# Redesigning a minibinder for an Amycolatopsis SRPBCC protein

The target was an SRPBCC domain-containing protein from Amycolatopsis.

Target sequence: MDTWLGATERETGQREIGGQAGCSVRIRRSFPAPVGEVWSACTTRSRIDTWFLPVTGELRVGGTYQLESYAEGEIIRCEKPGFLSVTMAIQGAPGEAQLRLRENGEETVLEFEHTMAADAALWSAIAPEIGSAWEVALKYLERHLRGEQIDKSTFPTAADDELGSRCKKEWTAVVSG

Starting binder sequence: SRGRRFSRRFLGMQIIALLAQVAKADPSFKFDPNATSPDELREILREALNSGNPKVSEELRERIRSVLEELD

In silico complex, binder last:
Amino acid sequence: MDTWLGATERETGQREIGGQAGCSVRIRRSFPAPVGEVWSACTTRSRIDTWFLPVTGELRVGGTYQLESYAEGEIIRCEKPGFLSVTMAIQGAPGEAQLRLRENGEETVLEFEHTMAADAALWSAIAPEIGSAWEVALKYLERHLRGEQIDKSTFPTAADDELGSRCKKEWTAVVSG
Amino acid sequence: SRGRRFSRRFLGMQIIALLAQVAKADPSFKFDPNATSPDELREILREALNSGNPKVSEELRERIRSVLEELD
């Protein structure tokens, strides 16, 4: 049984981005590390580069950042160790992302939300793409927190493609429900 | 052929982001909202580029070309 799929909570929603309707994808999952360690992995440039994408810019409130050629935005709020909010433009499409962390015993509950501005007619196509992409990225965060060496030159492995495909089916069911 | 890049995991999200901008620029632009495979979305994006639609800015066209080039 694949415990990743069963241990992950998935929700869709709606939110305005600068006066435009947006499709929200929200992921909630426990990670096997203390809240300060998860926070560091998500907010420290050299750590983000290890499991995710190279980040440049100023990583402080009011600063702007770039995730390679994929995304860019501004840090809106940063309340260490539990809340980060950024704008996030994907190929120029406006969006926002929020990260919420809370301690739960020896683990951390992470909630991630990404909202992309788009016409409502498009949301059934959008949510599965957004949700599955972020889950695969969050699997790499889990591997990093467990101390695994990540060789991004091998991406995507067959396991990565399988996880992405299965996550997409889960998100399709959520958006249809 | 080109080597793989880690950002390719987000390719579907990038394609959807570009299609959302095309649809905003030209409300008459339609595509099947049930098209969910990367190949289907890629073909829709290619059609949007090849139509020569004057409502789609040159900056948006260049983004589309760049993403499609990564797919080859």

All structures and binding outcomes described here were computed, and none was measured.

## Step 1: R8D

Reversing a charge on binder helix 2 with R8D left predicted binding about the same. R8 had only grazed target F155, and D8 found no stable partner, suggesting that this side chain contributed little in that pose. The starting design remained the current lead.

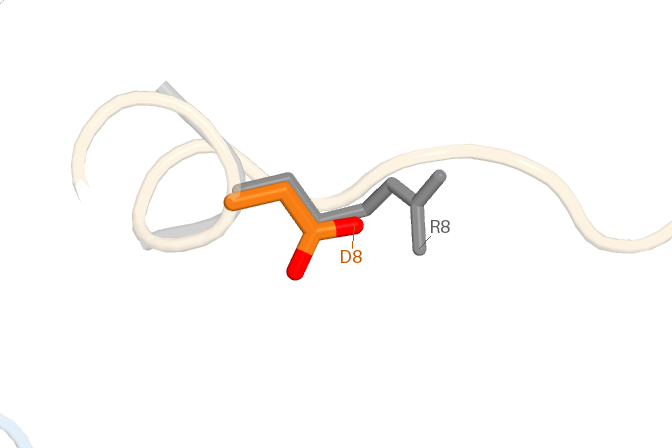
R8D, with the old side chain gray and the new one orange; target residues, blue in these close-ups, are too distant to appear here. Each close-up shows one of several predicted models, with close polar atoms joined by dashes; the text counts only contacts that most of the models share.

## Step 2: A17Y

The helix 2 substitution A17Y was predicted to impair binding and was dropped. Alanine had rested against target I90 and M116. Tyrosine kept M116 but exchanged I90 for A93, and the binder shifted, separating its M13 from target W134 and its I16 from target E129. The rigid ring probably could not fit without displacing the helix.

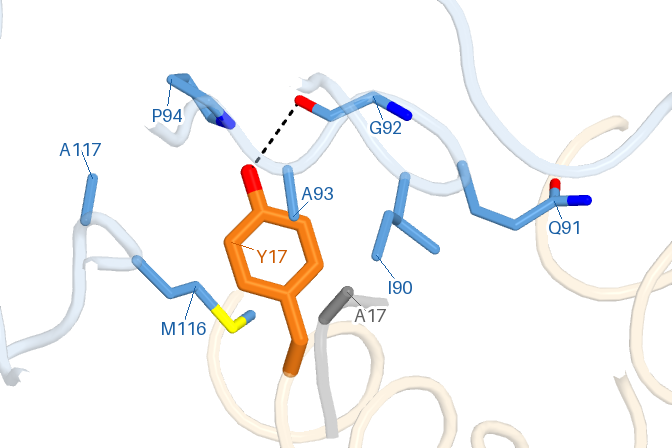
A17Y among target I90, Q91, A93 and M116.

## Step 3: F10P

With F10P, also in helix 2, the modelled interaction got weaker, so F10 stayed. Its ring had lain against target F52, L53 and A133; proline retained A133 and reached Y70 but lost F52 and L53. Reduced hydrophobic coverage was a plausible cause, as was proline's inability to donate a helical backbone hydrogen bond.

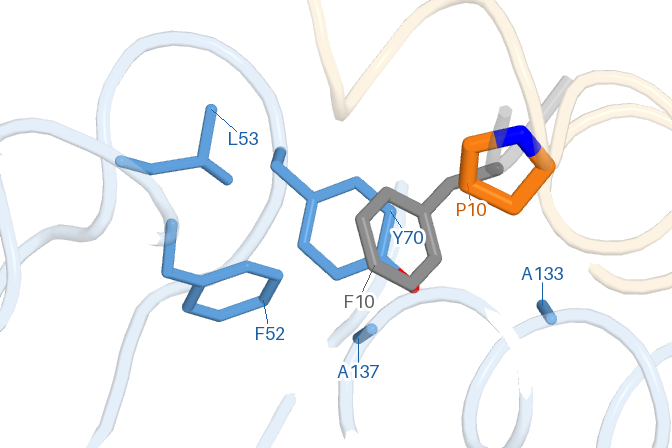
F10P with target F52, L53, Y70 and A133.

## Step 4: R4E

R4E, in helix 1, made no appreciable difference to predicted binding and was not kept. Arginine had brushed target F155 and P156, whereas glutamate brushed E68. Neither engaged firmly, which may explain why either charge was tolerated.

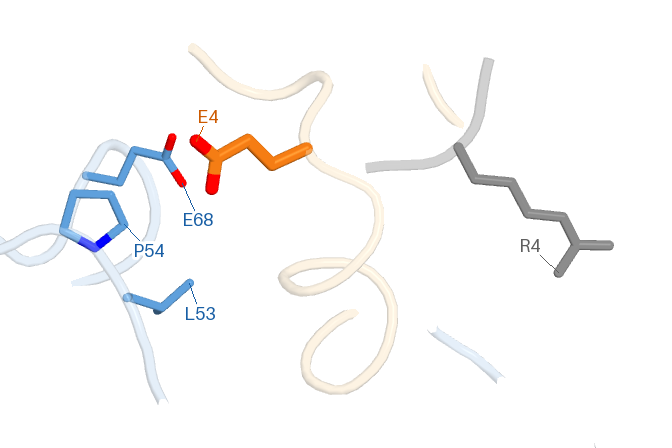
R4E near target L53, P54 and E68, with the old binder overlaid on the new pose.

## Step 5: F10M

The modelled interaction held steady with F10M, and the current lead was unchanged. Methionine preserved the contacts with target F52 and A133, gave up L53, and added Y70 and W134. Unlike proline, it is flexible and comfortable in a helix, so it apparently covered this hydrophobic surface adequately without an aromatic ring.

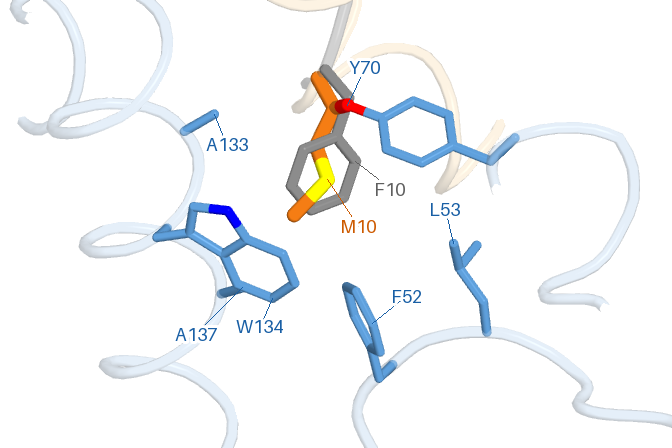
F10M with target F52, L53, Y70, A133 and W134.

## Step 6: L18Q

L18Q, in helix 2, was predicted to impair binding severely and was discarded. Leucine had leaned on target Q91, but the variant could not be placed reliably on the target. That modest contact does not explain so large an effect. Leucine may also have supported the binder's own fold, a role that polar glutamine would fill poorly.

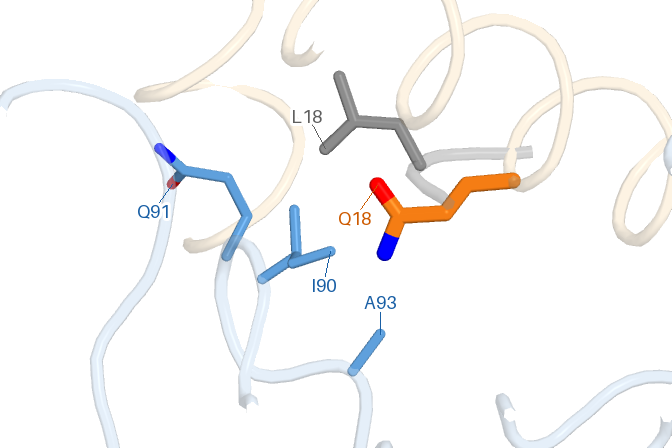
L18Q with target I90, Q91 and A93.

## Step 7: R9W

Predicted binding was essentially unchanged by R9W, early in helix 2, and it was not adopted. Tryptophan kept arginine's contacts with target V136 and F155 and added F52, A137 and Y140, while binder M13 reached target H114. Touching more hydrophobic surface was therefore no guarantee of a predicted gain.

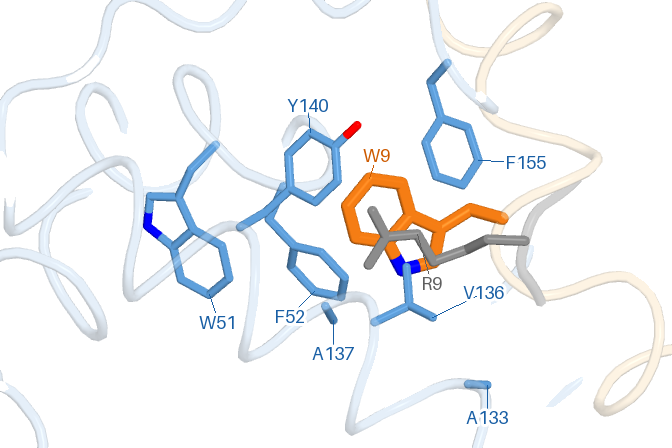
R9W among target F52, V136, A137, Y140 and F155.

## Step 8: R9A

At the same position, R9A was predicted to improve binding, and this design became the current lead. Alanine kept target F155 but lost V136. Elsewhere, binder F10 gained target A137 and binder M13 gained target H114, although binder L41 left target E129.

Tryptophan had also removed the positive charge, without benefit, so small size seemed the likelier explanation. A methyl group may have let the neighboring hydrophobic side chains settle more comfortably, and alanine also favors helix formation.

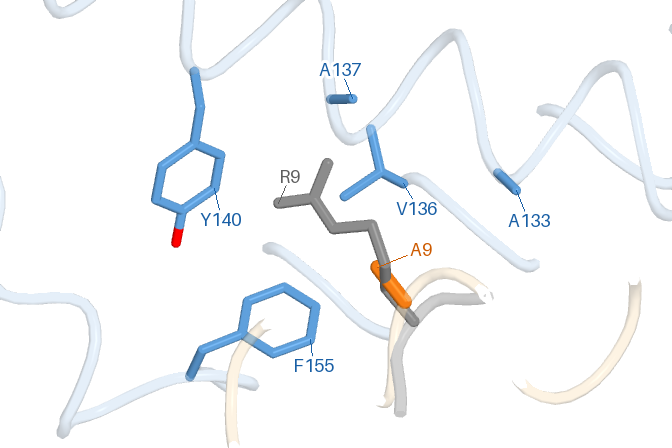
R9A with target A133, V136, A137 and F155.

## Step 9: R8K

Adding R8K to the R9A design left the modelled interaction about as strong as before. Where arginine had skimmed target F155, lysine lay against D161 and formed a backbone hydrogen bond to it. Binder A9 lost target F155 and binder M13 lost target H114, so gains and losses may have cancelled. R8 was retained.

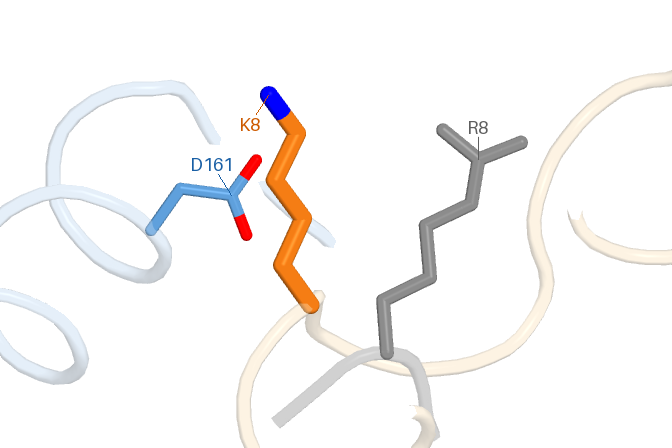
R8K beside target D161, with the old binder superimposed on the new pose.

## Step 10: Q14M

Q14M, midway along helix 2, was predicted neither to improve nor to impair binding and was set aside. Methionine still touched target Y70 and Q91 but could not reproduce glutamine's hydrogen bond to Q91. That bond appeared dispensable, though rearranged contacts around binder F6 and R8 complicated the comparison.

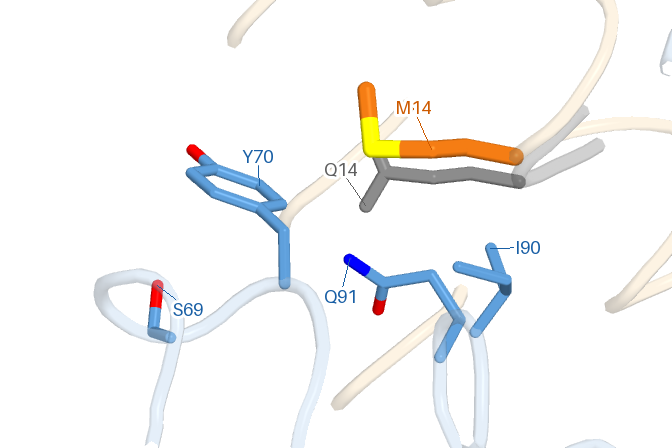
Q14M with target S69, Y70, I90 and Q91.

## Step 11: A17R

The modelled interaction became weaker with A17R, which was rejected. Arginine held on to target M116 but lost I90, while binder M13 lost target H114 and W134, and binder F10 lost target A137. A large charged group was probably costly to accommodate in this nonpolar patch.

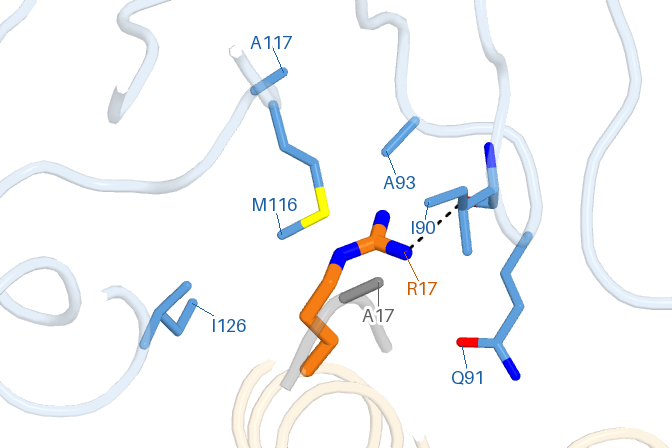
A17R among target I90, M116 and I126.

## Step 12: T36R

In a binder loop, T36R had little effect on predicted binding and was not carried forward. Threonine had made only glancing contact with target E129 and K168, and arginine formed nothing lasting. Placing a positive charge in the vicinity of a glutamate was not enough to create a salt bridge.

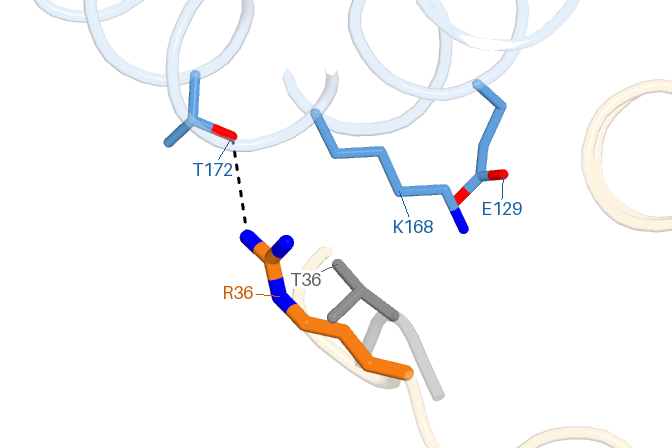
T36R near target E129, K168 and T172.

## Step 13: A17M

A17M produced no clear change in predicted binding, so alanine stayed. Methionine kept target M116 and traded I90 for A118 and I126. Binder M13 again lost target W134, so that loss alone could not account for the tyrosine and arginine outcomes. Position 17 seemed to accept extra bulk when it was flexible and nonpolar.

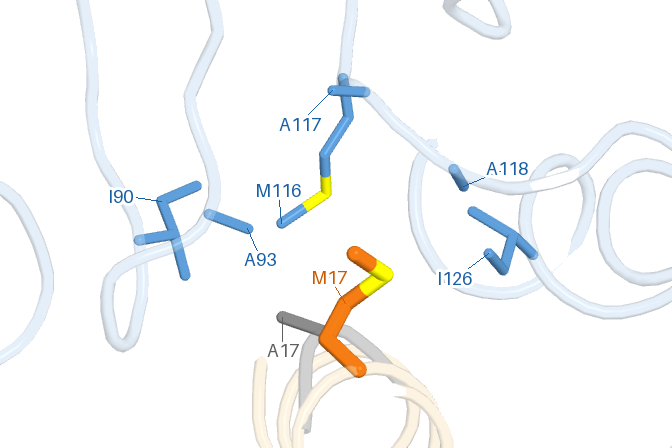
A17M with target I90, M116, A118 and I126.

## Step 14: F6M

After F6M, in helix 1, the modelled interaction was comparable to that of the current lead, which kept F6. Methionine maintained contact with target F52, L53, Y140 and F155 while giving up A137 and K152. Covering this largely aromatic cluster apparently mattered more than having a ring.

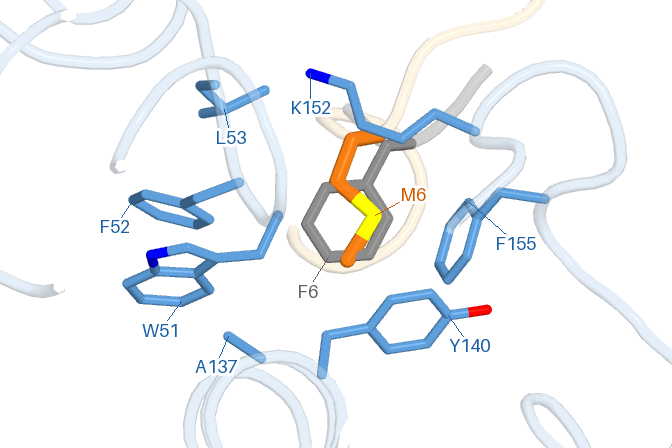
F6M among target F52, L53, Y140 and F155.

## Step 15: P33I

The loop substitution P33I was predicted to be neutral for binding and was left out. Proline had lightly touched target S124 and A125, and isoleucine extended this loose contact to A121 and L122. New hydrogen bonds from binder S7 and E70 to target Y70 brought no evident advantage.

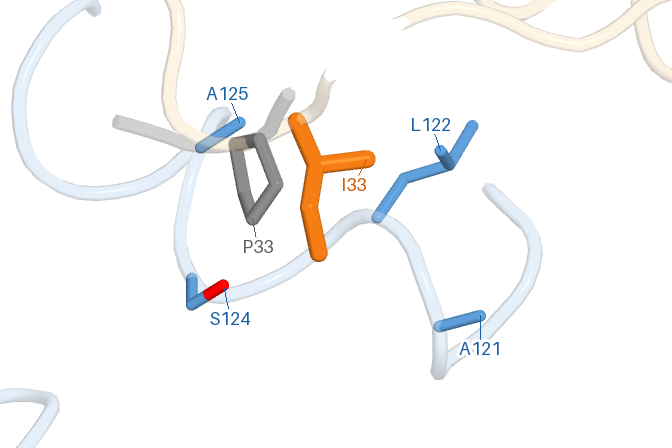
P33I near target A121, L122, S124 and A125.

## Step 16: G12R

With G12R, in helix 2, the modelled interaction got stronger, and the substitution joined R9A in the current lead. Glycine had scarcely reached target E129; arginine lay against it and formed a salt bridge. Binder R8 also gained a salt bridge with target D161 and contact with P156.

These charge pairs probably outweighed the proximity of positively charged target K168 and some lost packing at binder F6 and A9. Replacing glycine may also have steadied the helix.

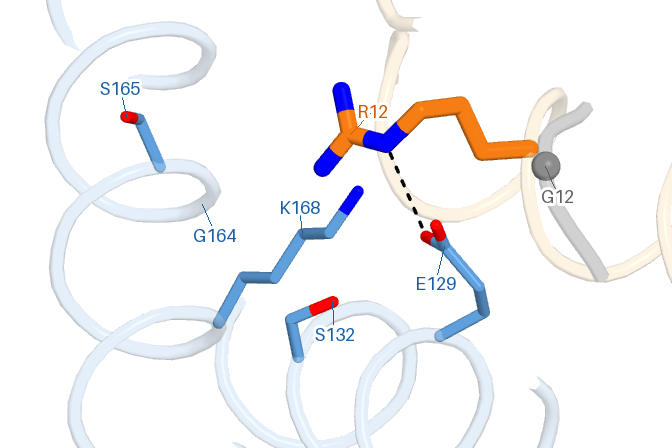
G12R with target E129, S132 and K168.

## Step 17: A20I

Farther along helix 2, A20I left predicted binding much as it was, and the current lead stood. Alanine had been just within reach of target A118, L122 and I126, whereas isoleucine sat firmly against M116, L122 and I126. The contacts do not explain why this fuller packing gave no benefit.

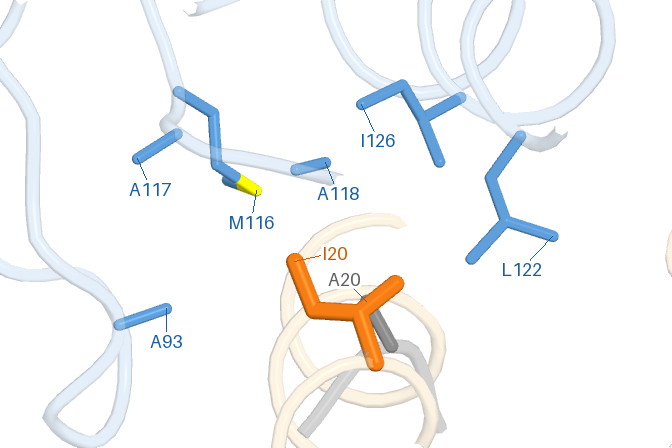
A20I among target M116, A118, L122 and I126.

## The final design and what the target wants

The best design overall carried R9A and G12R and was predicted to bind better than the starting binder, with a confidently modelled interface.

Final binder sequence: SRGRRFSRAFLRMQIIALLAQVAKADPSFKFDPNATSPDELREILREALNSGNPKVSEELRERIRSVLEELD

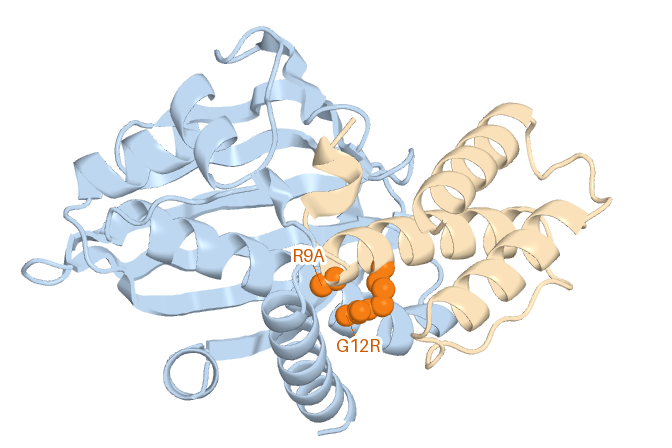
The final complex, with the target pale blue, the binder pale orange and the side chains that differ from the start as orange spheres.

The predictions favored a binder that laid the nonpolar face of helix 2 along the target, assisted by helix 1. Binder F6 and F10 covered the region around target F52, and each individually tolerated methionine. Binder M13 met target I90, I130, A133 and W134, while binder I16 met target A125, I126 and E129, although neither position was varied. Binder Q14 and Q21 hydrogen-bonded to target Q91, with methionine an acceptable alternative at position 14.

Around that face, the predictions favored a small residue, alanine, at binder position 9 and an arginine at position 12 to pair with target E129. Binder position 17 suited alanine or flexible, nonpolar methionine, and position 18 was best left as leucine.

The choices to avoid, by these predictions, were proline at binder position 10, tyrosine or arginine at 17, and especially glutamine at 18. Extra hydrophobic bulk at 9 or 20 offered no predicted gain, nor did the substitutions tried at the more peripheral positions 4, 8, 33 and 36.